# Mutating a nanobody against a Bacillales helix-turn-helix regulator

The target is a helix-turn-helix transcriptional regulator from Bacillales.

Target sequence: MKLNEWLLNYRKDSGLTQQEVADKAGMARTTYSSIEQGRRKPSVAKAMRIASLLGFKWTLFFDEKLRDSSHCFEDKKVKT

Starting nanobody, numbered sequentially along the chain: EVQLVESGGGLVQAGGSLRLSCVASGIITDDDVLAWYRQPPGNERDWVATIIRRRLRYADSVKGRFTVSRDNAKNTLYLQMNSLEPEDTATYYCWDVPRDIWGQGTLVTVSS

Modelled complex:
Amino acid sequence: MKLNEWLLNYRKDSGLTQQEVADKAGMARTTYSSIEQGRRKPSVAKAMRIASLLGFKWTLFFDEKLRDSSHCFEDKKVKT
Amino acid sequence: EVQLVESGGGLVQAGGSLRLSCVASGIITDDDVLAWYRQPPGNERDWVATIIRRRLRYADSVKGRFTVSRDNAKNTLYLQMNSLEPEDTATYYCWDVPRDIWGQGTLVTVSS
């Protein structure tokens, strides 16, 4: 099982709990937790909801070249 | 159920400004999560900005040029777009994130 550390960092920086993210993204907390823990890859719809809430491009879920361990690097545009 | 209607799009010269509005048919509050997306011609919808409570988030490509605001009394979300570039040409959508409700979009064309 591989933790999605980049996603965890975006959530921590946003100041939201897993429950708060799930509620505001319109999904169950267990679903969000599985995505953050790397046990489940989100659908495009779920990816867009999470990304919009946490402030990154949803394609980051699906393109490892765009993933970083720190969301602070997302201040610069990353090639899509 | 909320319905969203965007307006304010149009043709503008590079360097110009536009203000987009997204009017909700229901009451919006600070607890709602609303976002602006844009879809350039022939491309996928791309995230622009999100407002949640008092926290504002922007895509890197628009930081410093675009500003999101919300008027809860008017049930309206705004996107103020300054220093527009031709690359900003797109159909702009507002989106109620938890409910997965999109507006119909408003076209912004930025000419050089």

Nothing here is measured; every structure and outcome is a computed prediction.

## Design 1: T50I, R57I, V97Y, D100G

In the binder's CDR2, Thr50 hydrogen-bonds to the backbone of target Ser52, and Arg57 rests against target Gly55. In CDR3, Val97 and Asp100 contact target Arg49, the aspartate through a salt bridge.

The predicted result for binding is a loss relative to the starting nanobody, which remains the baseline. No reliable binding arrangement emerges. Removing the hydrogen bond or salt bridge could be responsible, but the mutations cannot be separated here.

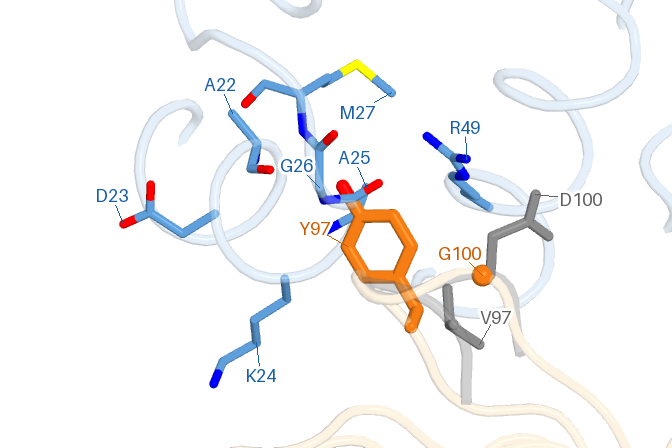
V97Y and D100G overlaid on the earlier pose near target Lys24 and Arg49, with old side chains gray, new ones orange and target residues blue. Dashes in these pictures mark polar contacts in a single prediction; only those that persist from model to model count as bonds in the text.

## Design 2: R57P

This time Arg57, which lies against target Gly55, changes alone.

The call on predicted binding is strongly favorable, and R57P enters the baseline. Pro57 still meets target Gly55, while binder Arg55 loses its hydrogen bond to the target Asp13 backbone and binder Trp95 loses its packing against target Ser52. The contacts do not explain the gain; proline may stiffen CDR2 in a suitable shape.

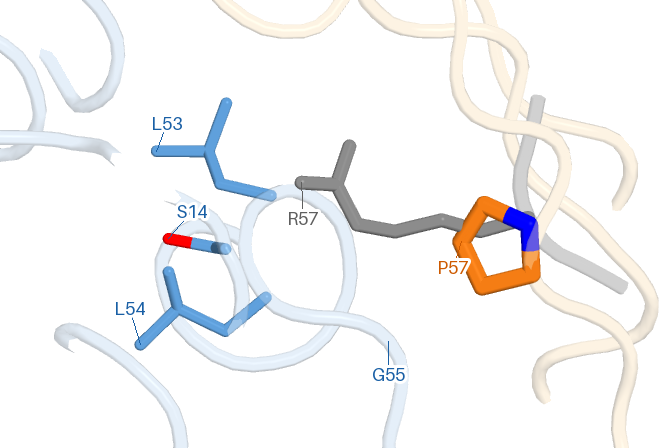
R57P with target Ser14, Leu53, Leu54 and Gly55.

## Design 3: D100N

Asp100, the salt-bridge partner of target Arg49, becomes its neutral amide.

The way I see it, D100N makes little difference to predicted binding, so the baseline keeps aspartate. Asn100 still leans on target Arg49 without the salt bridge, suggesting that the charge contributes little.

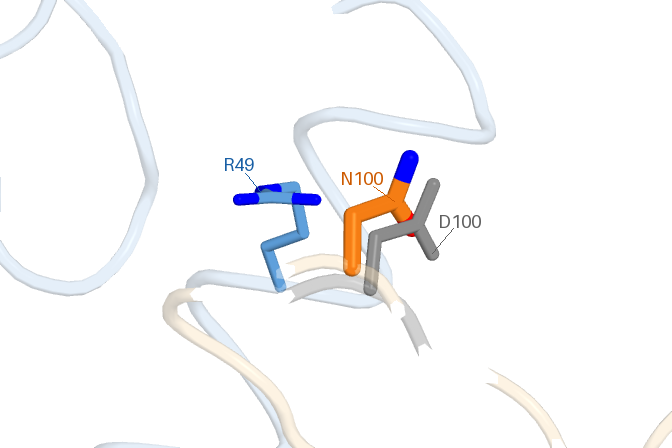
D100N beside target Arg49.

## Design 4: I52W, L56I, P57R, P98D

Binder Ile52, Pro57 and Pro98 touch target Leu53, Gly55 and Lys24, respectively. Binder Leu56 has no consistent partner.

Predicted affinity falls far below the baseline, and the set is dropped. The variant cannot be placed on the target with confidence. Undoing the helpful Pro57 is my first suspect, though the other mutations may contribute.

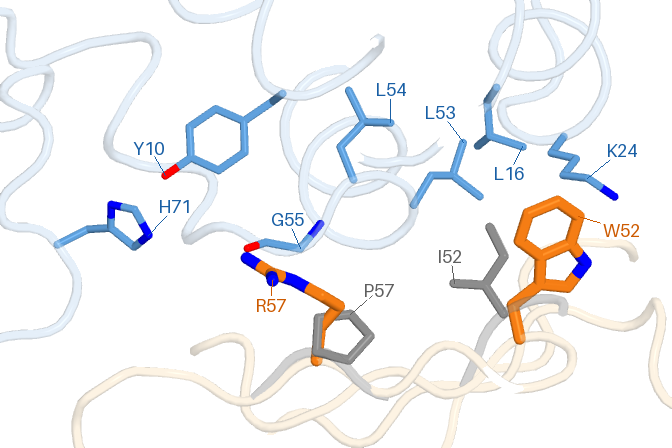
P57R and I52W overlaid on the earlier pose, with target Leu16, Lys24, Leu53 and Gly55.

## Design 5: I52W

Ile52 in CDR2, which contacts target Leu53, becomes a much larger tryptophan.

According to the prediction, this variant binds about as well as the baseline, which stays unchanged. Trp52 reaches target Leu16, Lys24 and Leu53, and binder Asp31 gains a salt bridge to that lysine. However, binder Trp47 and Val97 lose contact with target Lys57 and Leu53, respectively, so gains and losses may cancel.

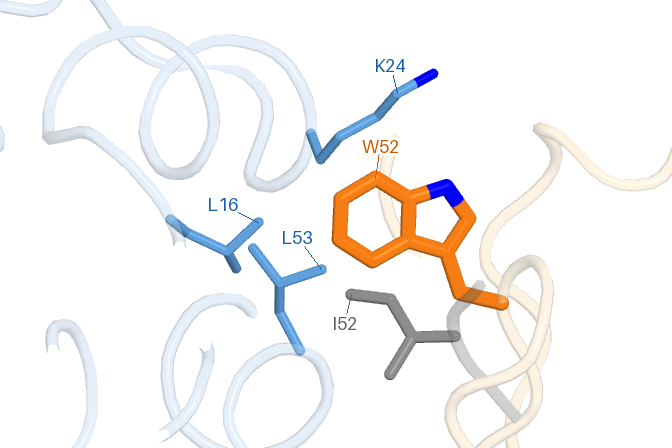
I52W with target Leu16, Lys24 and Leu53.

## Design 6: T50L, I52V, R53D, P98A

Binder Thr50 hydrogen-bonds to target Ser52, and binder Arg53 pairs with target Glu20. The binder's Ile52 and Pro98 sit against target Leu53 and Lys24.

When binding is modelled, the result is a large loss, and nothing carries forward. There is no trustworthy pose to inspect. Plausibly, the cost comes from removing the Thr50 hydroxyl or from facing target Glu20 with another negative charge.

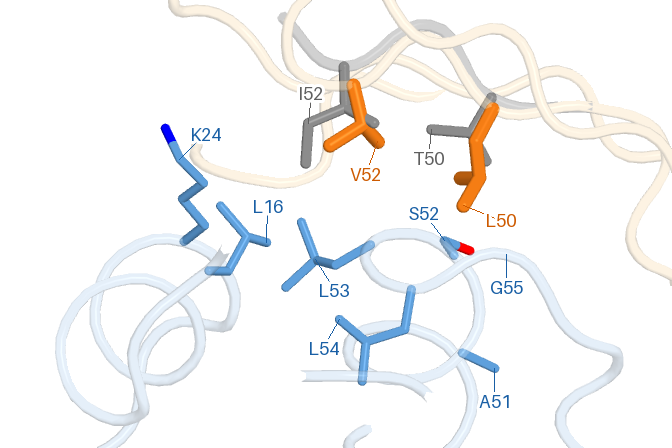
T50L and I52V overlaid on the earlier pose, with target Leu16, Lys24, Ser52 and Leu53.

## Design 7: I52W, L56I, P98T, D100Y

In CDR2, Ile52 touches target Leu53 and Leu56 makes no lasting contact. In CDR3, Pro98 meets target Lys24 and Asp100 pairs with target Arg49.

Evaluated for predicted binding, the combination is favorable and becomes the baseline. Thr98 adds a hydrogen bond to the target Lys24 backbone, and Tyr100 lies against target Ala45 and Arg49. The contact trade seen with Trp52 in design 5 recurs, and Ile56 stays unengaged. Since I52W alone is neutral, I suspect the CDR3 mutations, although neither is isolated here.

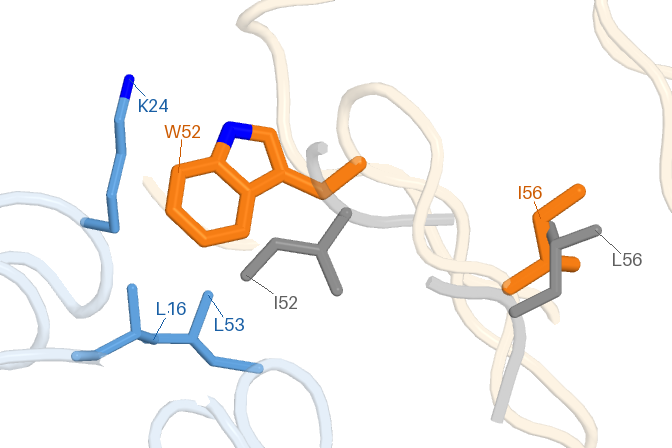
I52W and L56I with target Leu16, Lys24 and Leu53.

## Design 8: W95M

Trp95 in CDR3 presses against Met48 and Arg49 on a target helix.

As I read the prediction, W95M is a large gain for binding, and it joins the baseline. Met95 only grazes target Met48, Arg49 and Ser52, but binder Tyr37 now hydrogen-bonds to the backbone of that Met48, and binder Tyr100 reaches the same residue. A slimmer, flexible side chain probably lets its neighbors settle closer to the helix.

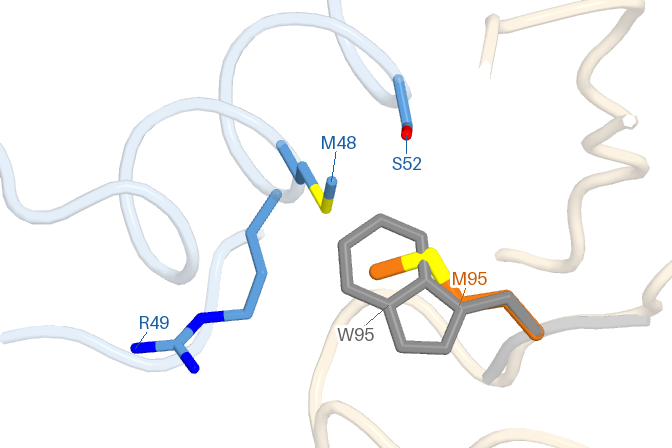
W95M with target Met48, Arg49 and Ser52, the old binder overlaid on the new pose.

## Design 9: W52L

Binder Trp52, spanning target Leu16, Lys24 and Leu53, shrinks to leucine.

Computed affinity is diminished versus the baseline, so tryptophan stays. Leu52 reaches only target Lys24, and binder Asp31 loses its hydrogen bond and salt bridge to that lysine. Size alone seems an incomplete explanation, since isoleucine matches tryptophan in design 5. Both of those touch target Leu53, which leucine misses.

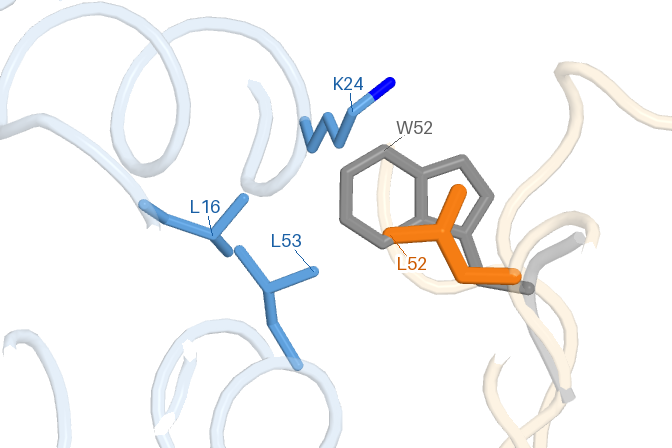
W52L with target Leu16, Lys24 and Leu53.

## Design 10: D31L, V33I, I56V, Y100F

In CDR1, Asp31 holds target Lys24 by a backbone hydrogen bond and a salt bridge, while Val33 touches target Lys24 and Leu53. Binder Ile56 has no regular partner, and binder Tyr100 covers target Ala45, Met48 and Arg49.

The prediction has this variant binding far worse than the baseline, and it is discarded. Ile33 and Phe100 keep their predecessors' contacts and Val56 remains unengaged, but Leu31 lets go of the target. That points toward D31L without proving it.

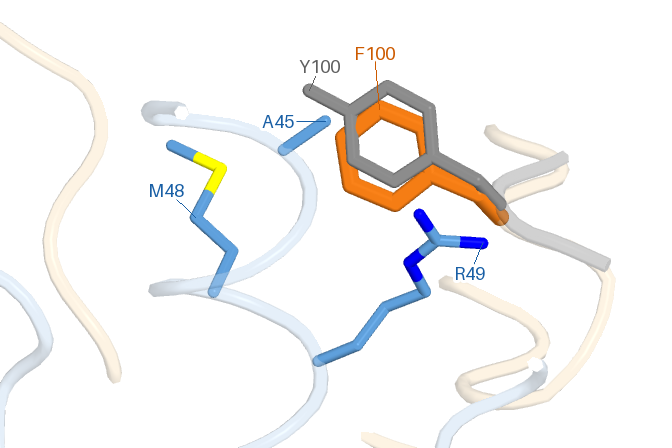
Y100F with target Ala45, Met48 and Arg49.

## Design 11: A35I

Ala35, at the end of CDR1, just brushes target Ser52.

For binding, the computed result is a large loss, so the baseline keeps alanine. No convincing complex forms. There is probably too little room here for a branched side chain.

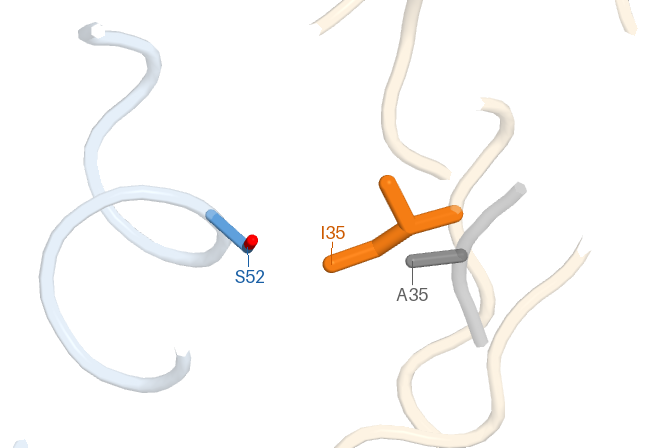
A35I beside target Ser52.

## Design 12: T98E

Binder Thr98 rests on target Lys24 and hydrogen-bonds to its backbone.

The verdict on modelled binding is strongly unfavorable, and threonine stays. The nanobody adopts a different pose, with Glu98 contacting target Ala45 and Met48 and forming a salt bridge to target Arg49. The new charge pair apparently cannot compensate for leaving the earlier arrangement.

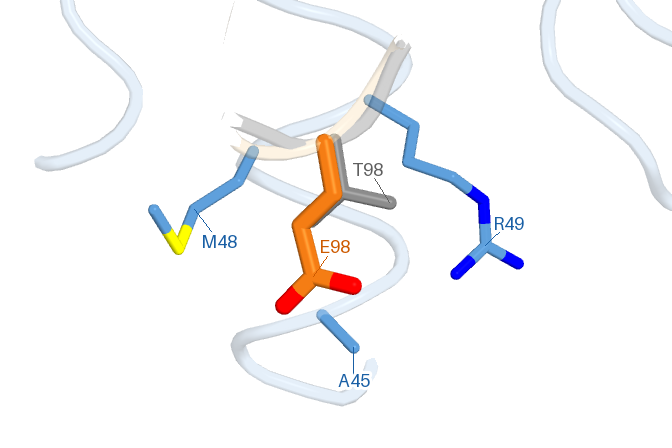
T98E with target Ala45, Met48 and Arg49, the old binder overlaid on the new pose.

## Design 13: Y100I

Binder Tyr100 lies across target Ala45, Met48 and Arg49.

To my eye, Y100I is a large loss for predicted binding, leaving the baseline as it is. Ile100 retains only target Arg49, although binder Arg55 gains a hydrogen bond to the target Leu53 backbone. A short, branched side chain seems unable to cover the helix as the ring does.

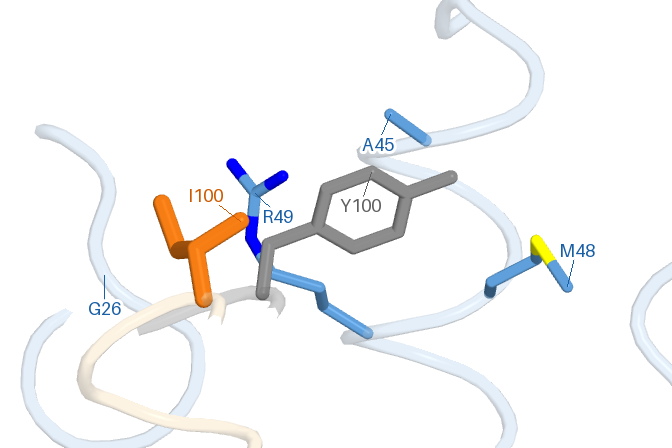
Y100I with target Gly26, Ala45, Met48 and Arg49.

## Design 14: T50Q, R55Y, A59Q, Y100E

Binder Thr50 and Arg55 hydrogen-bond to target Ser52 and Ser14, respectively. Binder Ala59 skims target Lys57, and binder Tyr100 covers the patch around target Met48.

Expected affinity is sharply reduced, and the baseline stands. With no dependable pose, I can only infer that disturbing the CDR2 hydrogen bonds or removing the Tyr100 ring is costly.

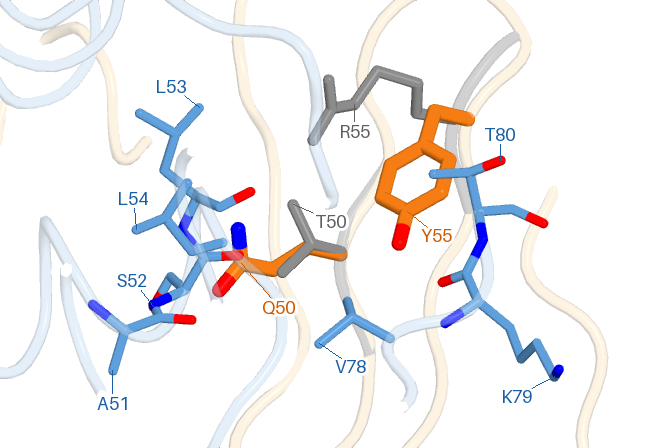
R55Y and T50Q overlaid on the earlier pose, with target Ala51, Ser52, Leu53 and Leu54.

## Design 15: I56Y

Ile56 in CDR2 makes no persistent contact with the target.

By the prediction, I56Y binds much like the baseline, and it is not adopted. Tyr56 finds no steady partner either, which probably explains why the extra bulk is tolerated.

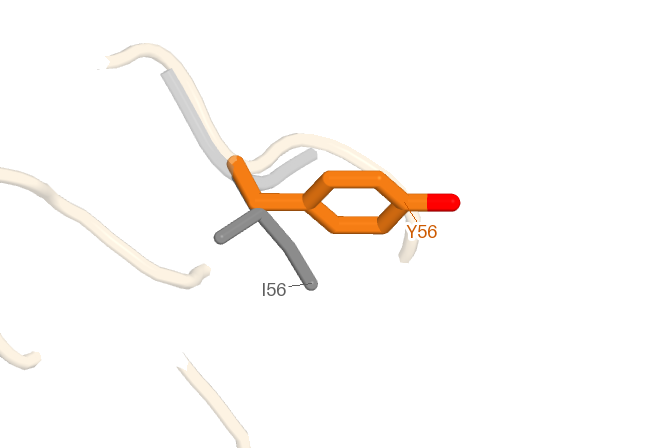
I56Y, with no target residue close enough to draw.

## Design 16: Y100A

Binder Tyr100, over target Ala45, Met48 and Arg49, is trimmed to alanine.

The modelled result is a loss of binding, so tyrosine remains. Ala100 touches only target Arg49, again suggesting that the ring's reach matters. The penalty is milder than with isoleucine, perhaps because branching adds its own strain.

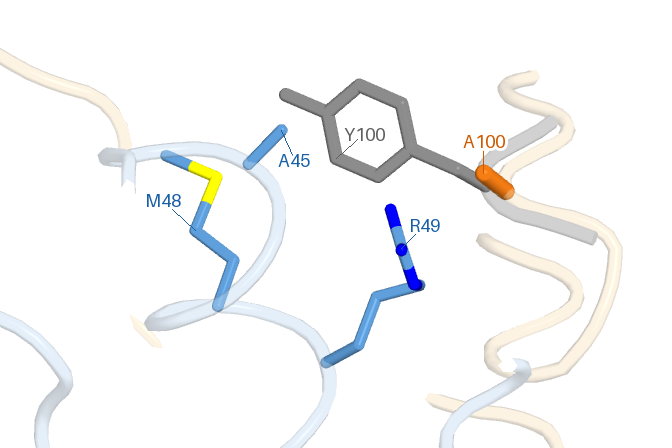
Y100A with target Ala45, Met48 and Arg49.

## Design 17: T50I

Binder Thr50, which nestles against target Ser52 and hydrogen-bonds to its backbone, now changes alone.

The call on computed binding is strongly unfavorable, and the baseline keeps threonine. The variant has no well-defined position on the target. Isoleucine replaces the hydroxyl with an ethyl group, so a lost bond, crowding or both are likely. Replacing Thr50 could also account for designs 1, 6 and 14.

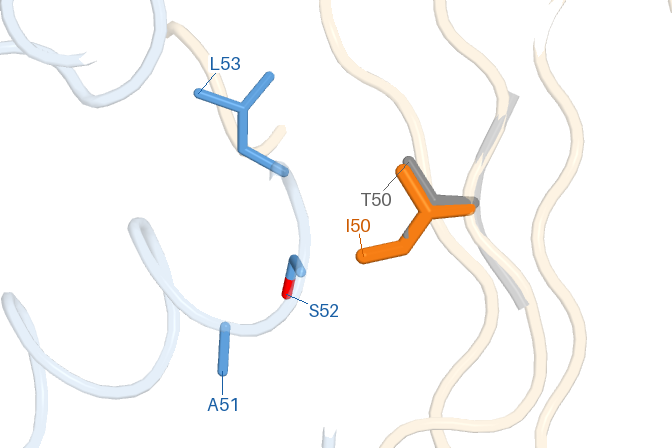
T50I overlaid on the earlier pose, with target Ala51, Ser52 and Leu53.

## Design 18: R55M, P57L, A59K, T98S

Binder Arg55 hydrogen-bonds to target Ser14, and binder Thr98 to target Lys24. The binder's Pro57 touches target Gly55, while its Ala59 grazes target Lys57.

I read this set as a large loss for predicted binding, and it is not kept. No credible pose results. Losing the proline's rigidity, removing the Arg55 hydrogen bonds and placing a lysine near target Lys57 are all possible causes.

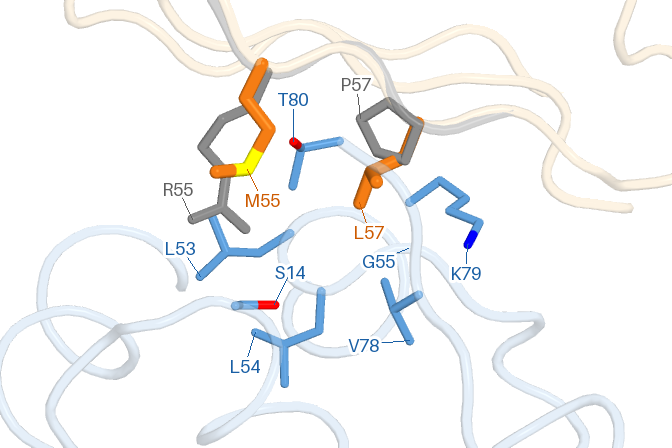
R55M and P57L overlaid on the earlier pose, with target Ser14, Leu53, Leu54 and Gly55.

## What this target wants

The best overall is design 8, carrying I52W, L56I, R57P, W95M, P98T and D100Y. It is predicted to bind far better than the start, with a confidently modelled interface.

Final sequence: EVQLVESGGGLVQAGGSLRLSCVASGIITDDDVLAWYRQPPGNERDWVATIWRRRIPYADSVKGRFTVSRDNAKNTLYLQMNSLEPEDTATYYCMDVTRYIWGQGTLVTVSS

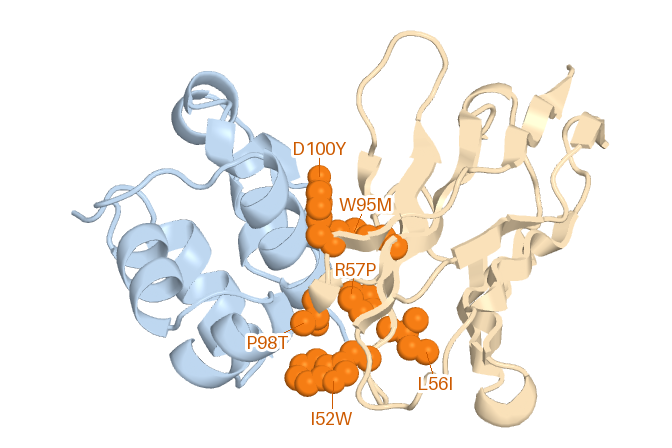
The final complex, with the target pale blue, the binder pale orange and side chains that differ from the start as orange spheres.

Along the target helix bearing Met48, Arg49 and Ser52, the predictions favor a close fit from the binder: small Ala35, hydrogen-bonding Thr50, flexible Met95 and aromatic Tyr100. They also favor binder Pro57 against target Gly55. Around target Lys24, the preferred binder has acidic Asp31, hydrogen-bonding Thr98 and a hydrophobic residue 52 that reaches target Leu53. Binder Arg55 and framework residues such as Tyr37, Asp46 and Trp47 add contacts whose individual value is untested, while position 56 appears tolerant.

The predictions argue against isoleucine at binder positions 35 and 50, leucine at 52, tryptophan at 95, glutamate at 98 and removing the ring at 100. Extra contacts or a new salt bridge do not by themselves improve predicted binding; what seems to count is how well the whole face of the nanobody sits on the target.